The target is a bacterial DUF86 domain-containing protein.

Target sequence: MSPSNVEITKHIFDEIEFILKQTSGIDFLTFSKDGVLQRAVIRSFEIIGEASKKLSVEFKSKYQAIPWKEMAGFRDVLIHDYFGVDIEIVWDIAENQIPKIEPQIKQLIDAEEGRSGQQERINY

Starting nanobody, numbered sequentially along the chain: QVQLQESGGGLVQPGGSLRLSCAASGDISSILMMGWYRQSPGKQRELVATILGDSITGHVYSVKGRFTISRENAKNAWYLQMNSLKPEDTGVYYCHALFDDGDDSWGQGTQVTVSS

Here is the predicted structure of the unmutated complex.
Amino acid sequence: MSPSNVEITKHIFDEIEFILKQTSGIDFLTFSKDGVLQRAVIRSFEIIGEASKKLSVEFKSKYQAIPWKEMAGFRDVLIHDYFGVDIEIVWDIAENQIPKIEPQIKQLIDAEEGRSGQQERINY
Amino acid sequence: QVQLQESGGGLVQPGGSLRLSCAASGDISSILMMGWYRQSPGKQRELVATILGDSITGHVYSVKGRFTISRENAKNAWYLQMNSLKPEDTGVYYCHALFDDGDDSWGQGTQVTVSS
């Protein structure tokens, strides 16, 4: 059975939270010297990209402020085999773009779970 | 096939500003990412800034806070606003499109010269 749109979005949120946690309190110089951290953050971007592609068009249309198209492209842009991975761009997106996306995803999850809670009360 | 044409380069004093434009012709619906690259004489072409789709941007450290990449959908155009220009920003600037099938396209380049 395929996961629901909300379950997929929670996976995206988990990866966003990982990126934020792992990049908090460090600078680019520290990030640039830590190959394990680089690979972990890049993997989280890949997961976000793949998960975003699995969301239904109808679900994404309900939350148009979220940059779903861009998120779906994270893997292809950040891991371009021909040009390699540009860790400065990875860092800049993690530092300056991911924090803007996180609250939008959280708000979506809260809205969908509030709707489910209302449905459960009705069914009682 | 998408064709890219840069414009807006020129000679400017240190501390000055320029705005580069990249106009695309053809079917741009498959463009996943646009980037601005620069090449100084004798050096390799290097990425300066990128924009994913319409809104998610990234900039390399040497230009962060000074350069801003943007997109104007109505004109099929992308821009690089360059402020606080320094002599080390001198080079040929190219726009680059990455398509969703892995192909890419480059513009011809526009010269930016920053000299006192």
């Amino acid at each position: 059975m395929s996961p629901s749109n909300v379950e997929i979005t929670k996976h995206i949120f988990d990866e966003i939270e990982f990126i934020l946690k792992q990049t908090s309190g460090i600078d680019f110089l520290t990030f640039s010297k830590d190959g394990v951290l680089q690979r972990a953050v890049i993997r989280s971007f890949e997961i976000i990209g793949e998960a975003s592609k699995k969301l239904s068009v109808e679900f994404k249309s309900k939350y148009q402020a979220i940059p779903w198209k861009e998120m779906a492209g994270f893997r292809d842009v950040l891991i371009h085999d021909y040009f390699g991975v540009d860790i400065e761009i990875v860092w800049d997106i993690a530092e300056n773009q991911i924090p803007k996306i996180e609250p939008q995803i959280k708000q979506l999850i809260d809205a969908e779970e509030g709707r489910s809670g209302q449905q459960e009360r009705i069914n009682y | 096939q998408v064709q890219l044409q840069e414009s807006g380069g020129g000679l400017v004093q240190p501390g000055g500003s320029l705005r580069l434009s990249c106009a695309a012709s053809g079917d741009i619906s498959s463009i996943l990412m646009m980037g601005w690259y620069r090449q100084s004489p004798g050096k390799q072409r290097e990425l300066v800034a990128t924009i994913l789709g319409d809104s998610i941007t990234g900039h390399v450290y040497s230009v962060k806070g000074r350069f801003t990449i943007s997109r104007e959908n109505a004109k099929n155009a992308w821009y690089l606003q360059m402020n606080s220009l320094k002599p080390e920003d001198t080079g040929v600037y190219y726009c680059h499109a990455l398509f969703d099938d892995g192909d890419d396209s480059w513009g011809q380049g526009t010269q930016v010269t920053v000299s006192s």

All structures and binding outcomes here were computed, and none was measured.

## Variant 1: T57S+D104E

Binder T57, in CDR2, hydrogen-bonded to target Q97 through both backbone and side chain, while D104, in CDR3, grazed target F83. Predicted binding after T57S+D104E was about the same, so the starting nanobody remained the working design. S57 kept only the backbone bond and E104 made no lasting contact, suggesting that neither original side chain was essential.

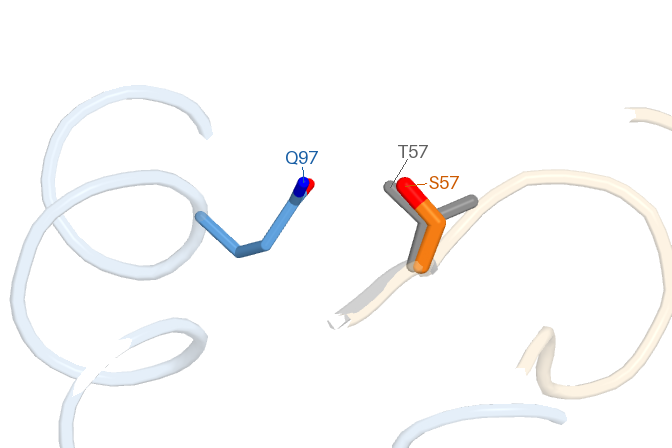
T57S beside target Q97, with the old side chain gray, the new one orange and target residues blue. Only one of the repeated predictions is pictured each time, with dashes for its possible hydrogen bonds; only those that persist from model to model count as bonds in the text.

## Variant 2: D54A+S55N

Binder D54 and S55, in CDR2, both hydrogen-bonded to target E70, although D54 also brought a like charge close to it. This variant was predicted to bind more weakly than the working design. It had no reliable pose. Disturbing the bonds to E70 may have outweighed any relief from charge repulsion.

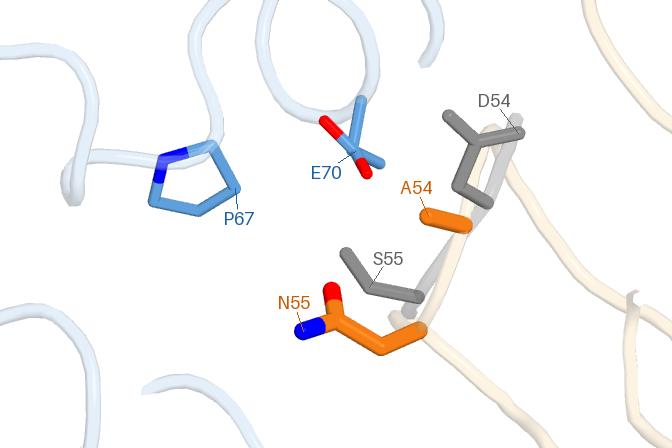
D54A+S55N with target P67 and E70.

## Variant 3: I56F

Binder I56, in CDR2, lay against target P67, E70, F74, I93 and Q97. Predicted binding with I56F improved, and this became the working design. F56 gave up F74 but reached target I101, and the backbone bond to Q97 shifted from binder T57 to S55. The larger ring probably filled this mostly nonpolar pocket better.

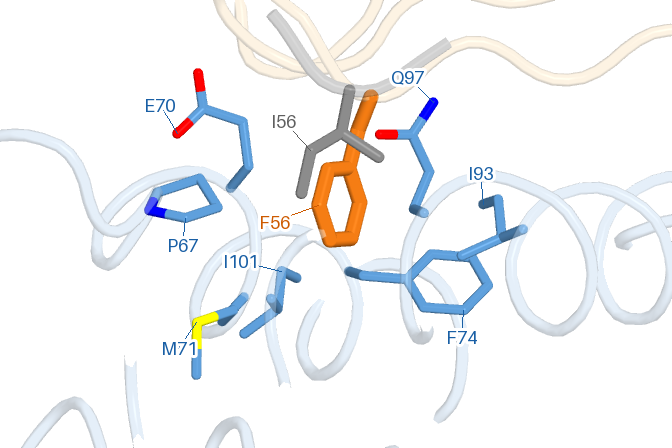
I56F among target P67, E70, M71, F74, I93, Q97 and I101.

## Variant 4: F56I+F99L

Binder F56 touched target P67, E70, I93, Q97 and I101, while F99, in CDR3, had no stable contact. The modelled complex with F56I+F99L was likely looser than with the working design. I56 regained F74 but lost I93 and I101, and L99 stayed off the target. Undoing the earlier gain at 56 was the likeliest cause.

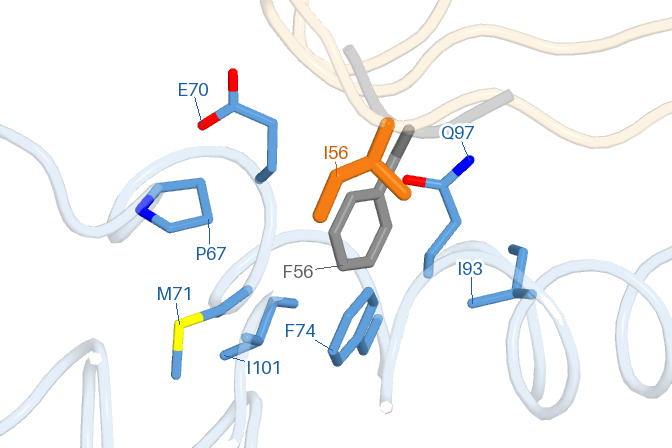
F56I among target P67, E70, M71, F74, I93, Q97 and I101.

## Variant 5: L32K+D104I

Binder L32, in CDR1, rested on target G73 and V77, and D104 had no steady partner. The L32K+D104I variant was predicted to bind much more strongly and became the working design. K32 packed against G73 and formed a salt bridge with target D76, while I104 made no lasting contact. Binder F56 also picked up target F74, and T57 recovered its backbone bond to target Q97. The new charge pair was the most plausible cause, though the lysine was never tested alone.

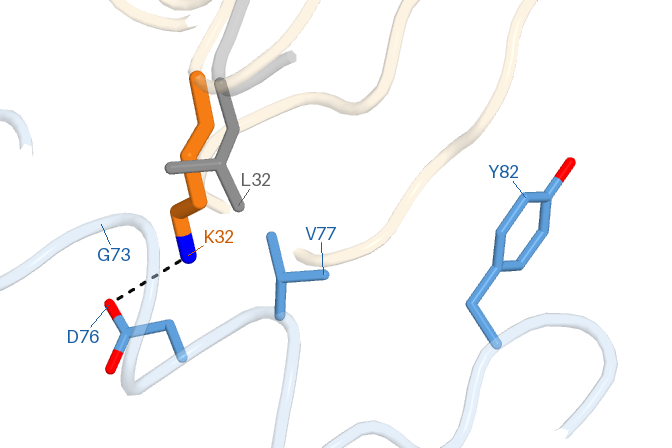
L32K with target G73, D76, V77 and Y82.

## Variant 6: F56L+I104F

Binder F56 now contacted target P67, E70, M71, F74, I93 and Q97, and I104 was clear of the interface. Predicted binding after F56L+I104F was far weaker. No dependable pose emerged. Leucine may have underfilled the pocket, but the added ring at 104 could also have contributed.

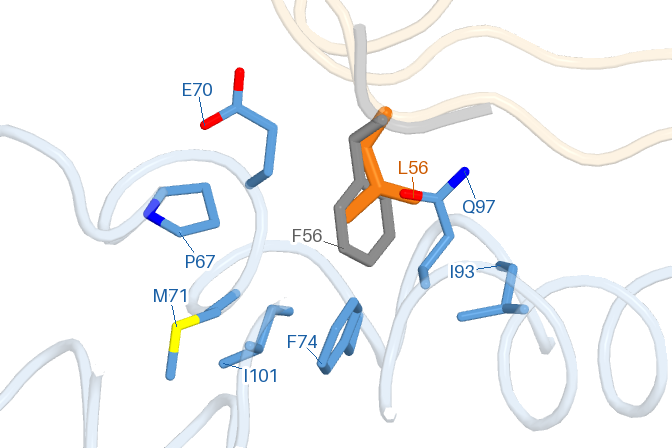
F56L among target P67, E70, M71, F74, I93, Q97 and I101.

## Variant 7: F56H+L98Y

Binder F56 occupied the same pocket, and L98, in CDR3, only brushed target V77. This variant was expected to bind much more weakly than the working design. Its placement on the target was uncertain. A smaller, polar ring probably suited the pocket poorly, although the bulk of Y98 could have shared the blame.

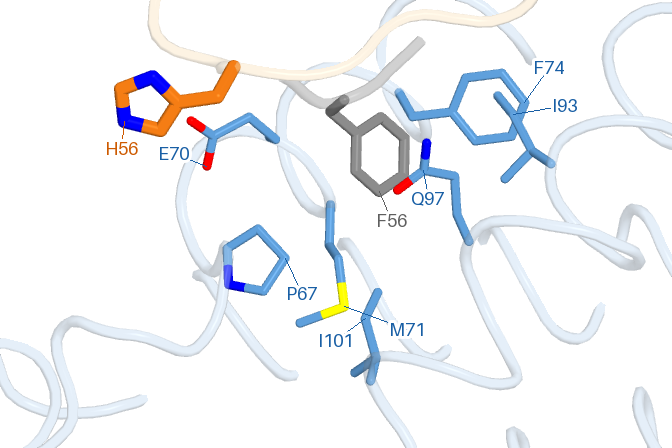
F56H, laid onto the earlier design's pose, with target P67, E70, M71, F74, I93, Q97 and I101.

## Variant 8: D103T

Binder D103, in CDR3, had no steady contact with the target. Predicted binding with D103T worsened sharply. T103 had none either, so contacts did not explain the loss. The aspartate may have supported the shape of the loop.

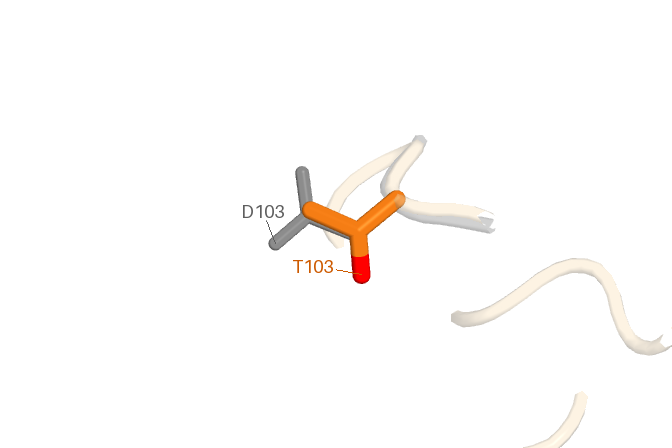
D103T, with no target residue close enough to be drawn.

## Variant 9: S55N+I104D

Binder S55 lightly touched target Q97, and I104 had no regular partner. The modelled complex with S55N+I104D was likely tighter, and both edits entered the working design. N55 still only grazed Q97, but the restored D104 packed against target F83, and framework L47 gained target V85. Better seating on that target loop may have helped. The result also suggested that isoleucine had not driven the gain in variant 5, and that asparagine alone had not caused the loss in variant 2.

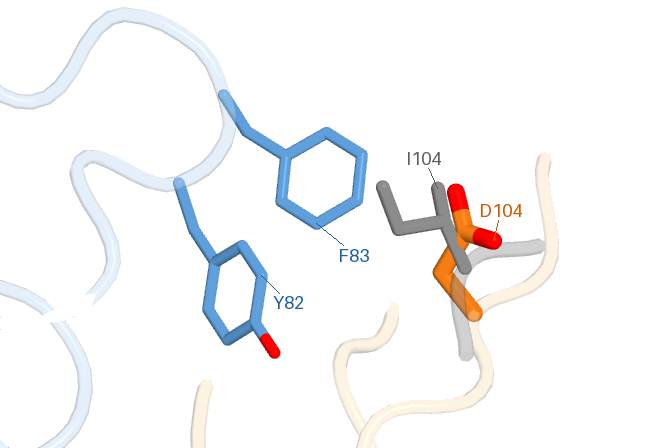
I104D with target Y82 and F83.

## Variant 10: L52I

Binder L52, in CDR2, sat against target E70, G73 and F74. The L52I variant was predicted to bind far less strongly. I52 kept all three partners, but elsewhere binder Y37 lost its hydrogen bond to the backbone of target F83, L47 left target V85, and D104 left F83. Branching closer to the backbone may have shifted how the nanobody sat on this helix.

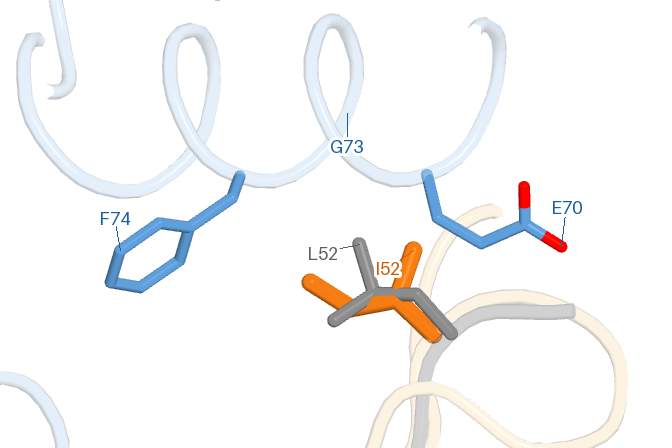
L52I with target E70, G73 and F74.

## Variant 11: T50V+D104N

Binder T50, in CDR2, packed against target I89, and D104 against target F83. Predicted binding after T50V+D104N was stronger, and both edits were carried into the working design. The partners were unchanged. Valine replaced a hydroxyl with a methyl beside an isoleucine, and asparagine removed a charge beside an aromatic ring. Either could have lowered the cost of shedding water at these nonpolar contacts.

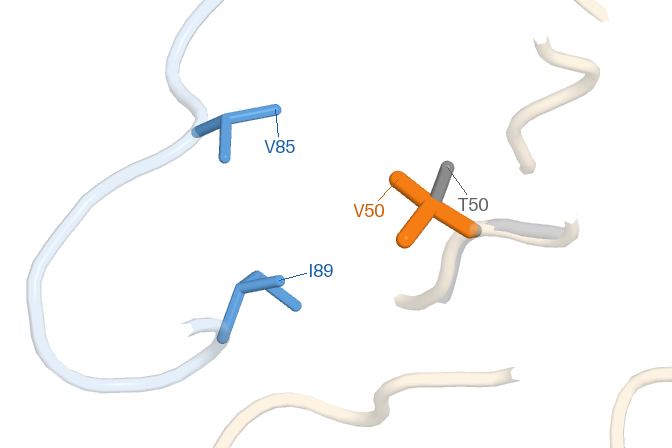
T50V with target V85 and I89.

## Variant 12: L52I

In the updated working design, binder L52 still touched target E70, G73 and F74. The L52I variant was predicted to bind more weakly here too. This time I52 lost G73, and binder F56 lost target I101. Two losses from the same isolated edit suggested that the site depended on leucine's shape as well as its hydrophobicity.

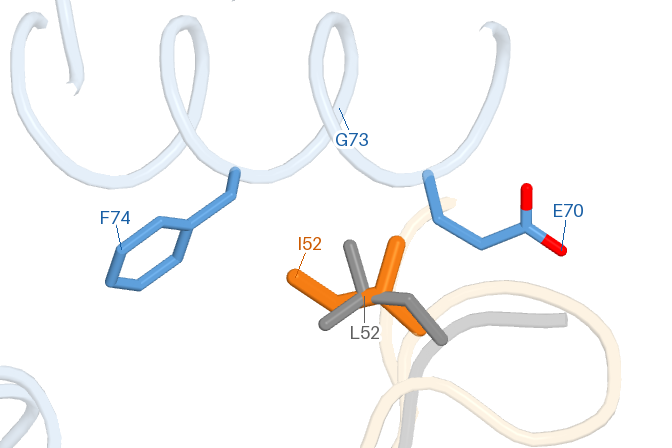
L52I beside target E70, G73 and F74.

## Variant 13: M33V+L98M

Binder M33, in CDR1, spanned target V77 and V85, while L98 lay against target Y82 and F83. Predicted binding with M33V+L98M worsened. The shorter V33 reached only V77, and M98 traded both aromatic partners for V77. Binder V50 also lost target I89, and F56 lost target M71 and I101. Both edits withdrew contacts from the target loop, so either could have been responsible.

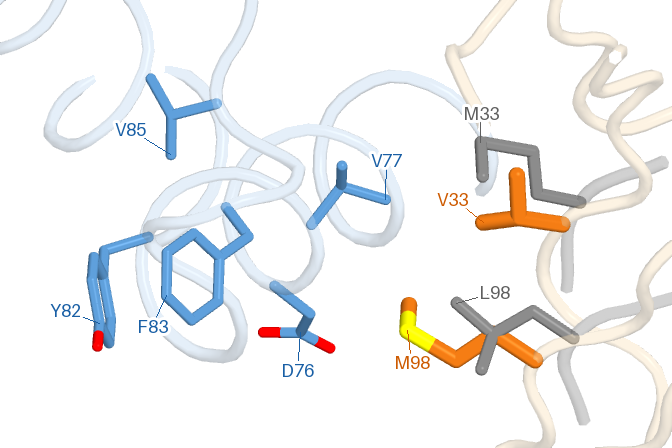
M33V+L98M with target D76, V77, Y82, F83 and V85.

## Variant 14: L98H

Binder L98 packed against the rings of target Y82 and F83. The modelled complex with L98H was likely looser than with the working design. H98 held no steady contact. Binder L47 gained target D86, but both it and M33 lost target V85, and Y37 lost its bond to F83. The polar ring apparently could not replace leucine's packing, loosening the hold on the whole loop.

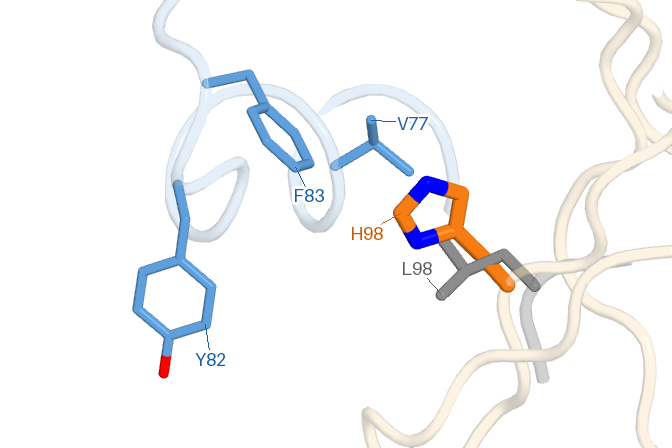
L98H with target V77, Y82 and F83.

## Variant 15: F56L+T57A

Binder F56 contacted target P67, E70, M71, F74, I93, Q97 and I101, and T57 bonded to Q97 through backbone and side chain. The F56L+T57A variant was predicted to bind much less strongly. L56 lost P67, M71 and I101, A57 kept only the backbone bond, and binder K32, M33 and Y37 each lost a contact. Because variant 1 had tolerated losing the side-chain bond at 57, the underfilled pocket was the likelier cause.

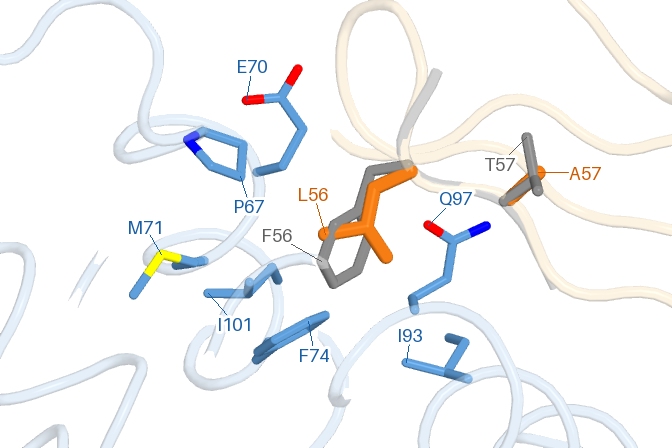
F56L+T57A with target P67, E70, M71, F74, I93, Q97 and I101.

## Variant 16: F56Y+T57D

Binder F56 filled its pocket, with T57 bonded to target Q97 alongside. Predicted binding after F56Y+T57D was much weaker. The variant could not be placed with confidence. The pocket may have lacked room for a hydroxyl, or D57 may have been repelled by this acidic face of the target.

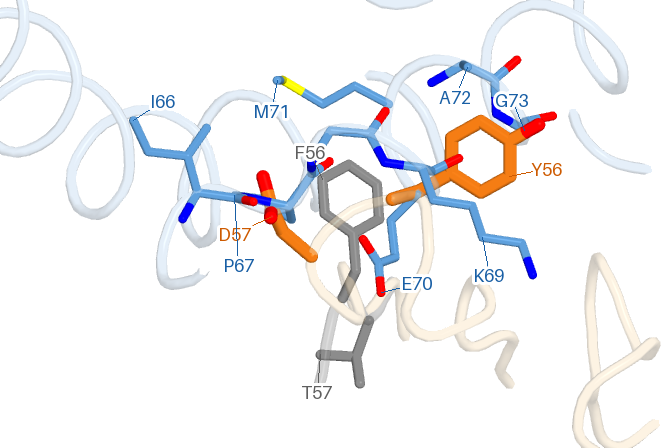
F56Y+T57D, laid onto the earlier design's pose, with target I66, P67, W68, K69, E70, M71, A72 and G73.

## Variant 17: V50T+F56P

Binder V50 rested on target I89, and F56 lay in the pocket between target P67 and I101. This variant was expected to bind far more weakly than the working design. It yielded no trustworthy pose. Threonine at 50 had been compatible with earlier complexes, so proline, which removed the aromatic ring and constrained the CDR2 backbone, was the stronger suspect.

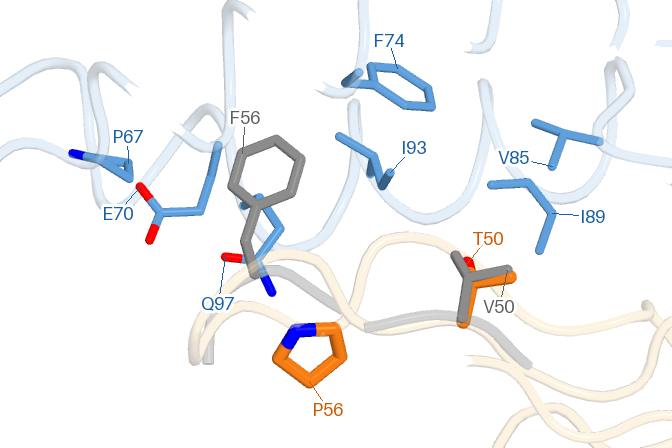
V50T+F56P, laid onto the earlier design's pose, with target P67, E70, F74, V85, I89, I93 and Q97.

## The final design

The best design was variant 11, which differed from the start by L32K+T50V+S55N+I56F+D104N. It had a confidently modelled interface and was predicted to bind far more strongly than the starting nanobody.

Final sequence: QVQLQESGGGLVQPGGSLRLSCAASGDISSIKMMGWYRQSPGKQRELVAVILGDNFTGHVYSVKGRFTISRENAKNAWYLQMNSLKPEDTGVYYCHALFDDGDNSWGQGTQVTVSS

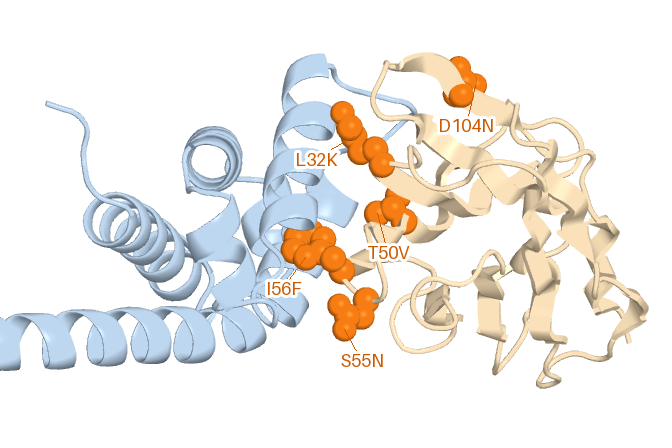
The whole final complex, with the target pale blue, the binder pale orange and the side chains that differ from the start as orange spheres.

On the target's helices, the predictions favored phenylalanine at binder 56, filling the pocket of target P67, E70, M71, F74, I93, Q97 and I101. Beside it they favored leucine at binder 52, against target G73 and F74, and lysine at binder 32, paired with target D76. Binder T57 bonded to target Q97, apparently needing its backbone more than its hydroxyl.

Around target Y82, F83, V85 and I89, the predictions favored nonpolar packing from binder M33, L47, V50 and L98, with Y37 bonded to the F83 backbone and a neutral N104 against its ring. The gains involving positions 32, 50, 55 and 104 all came from paired edits, so their individual shares remained uncertain. Binder H59, Y61 and K64 were never varied, but supplied hydrogen bonds to target D92 and E88 and salt bridges to D92 and E95.

The predictions argued against isoleucine at binder 52, histidine at 98 and threonine in place of D103, even though that residue made no steady contact. They also disfavored every variant that replaced F56, whether with a smaller, more polar or backbone-constraining residue, although each of those carried a second edit.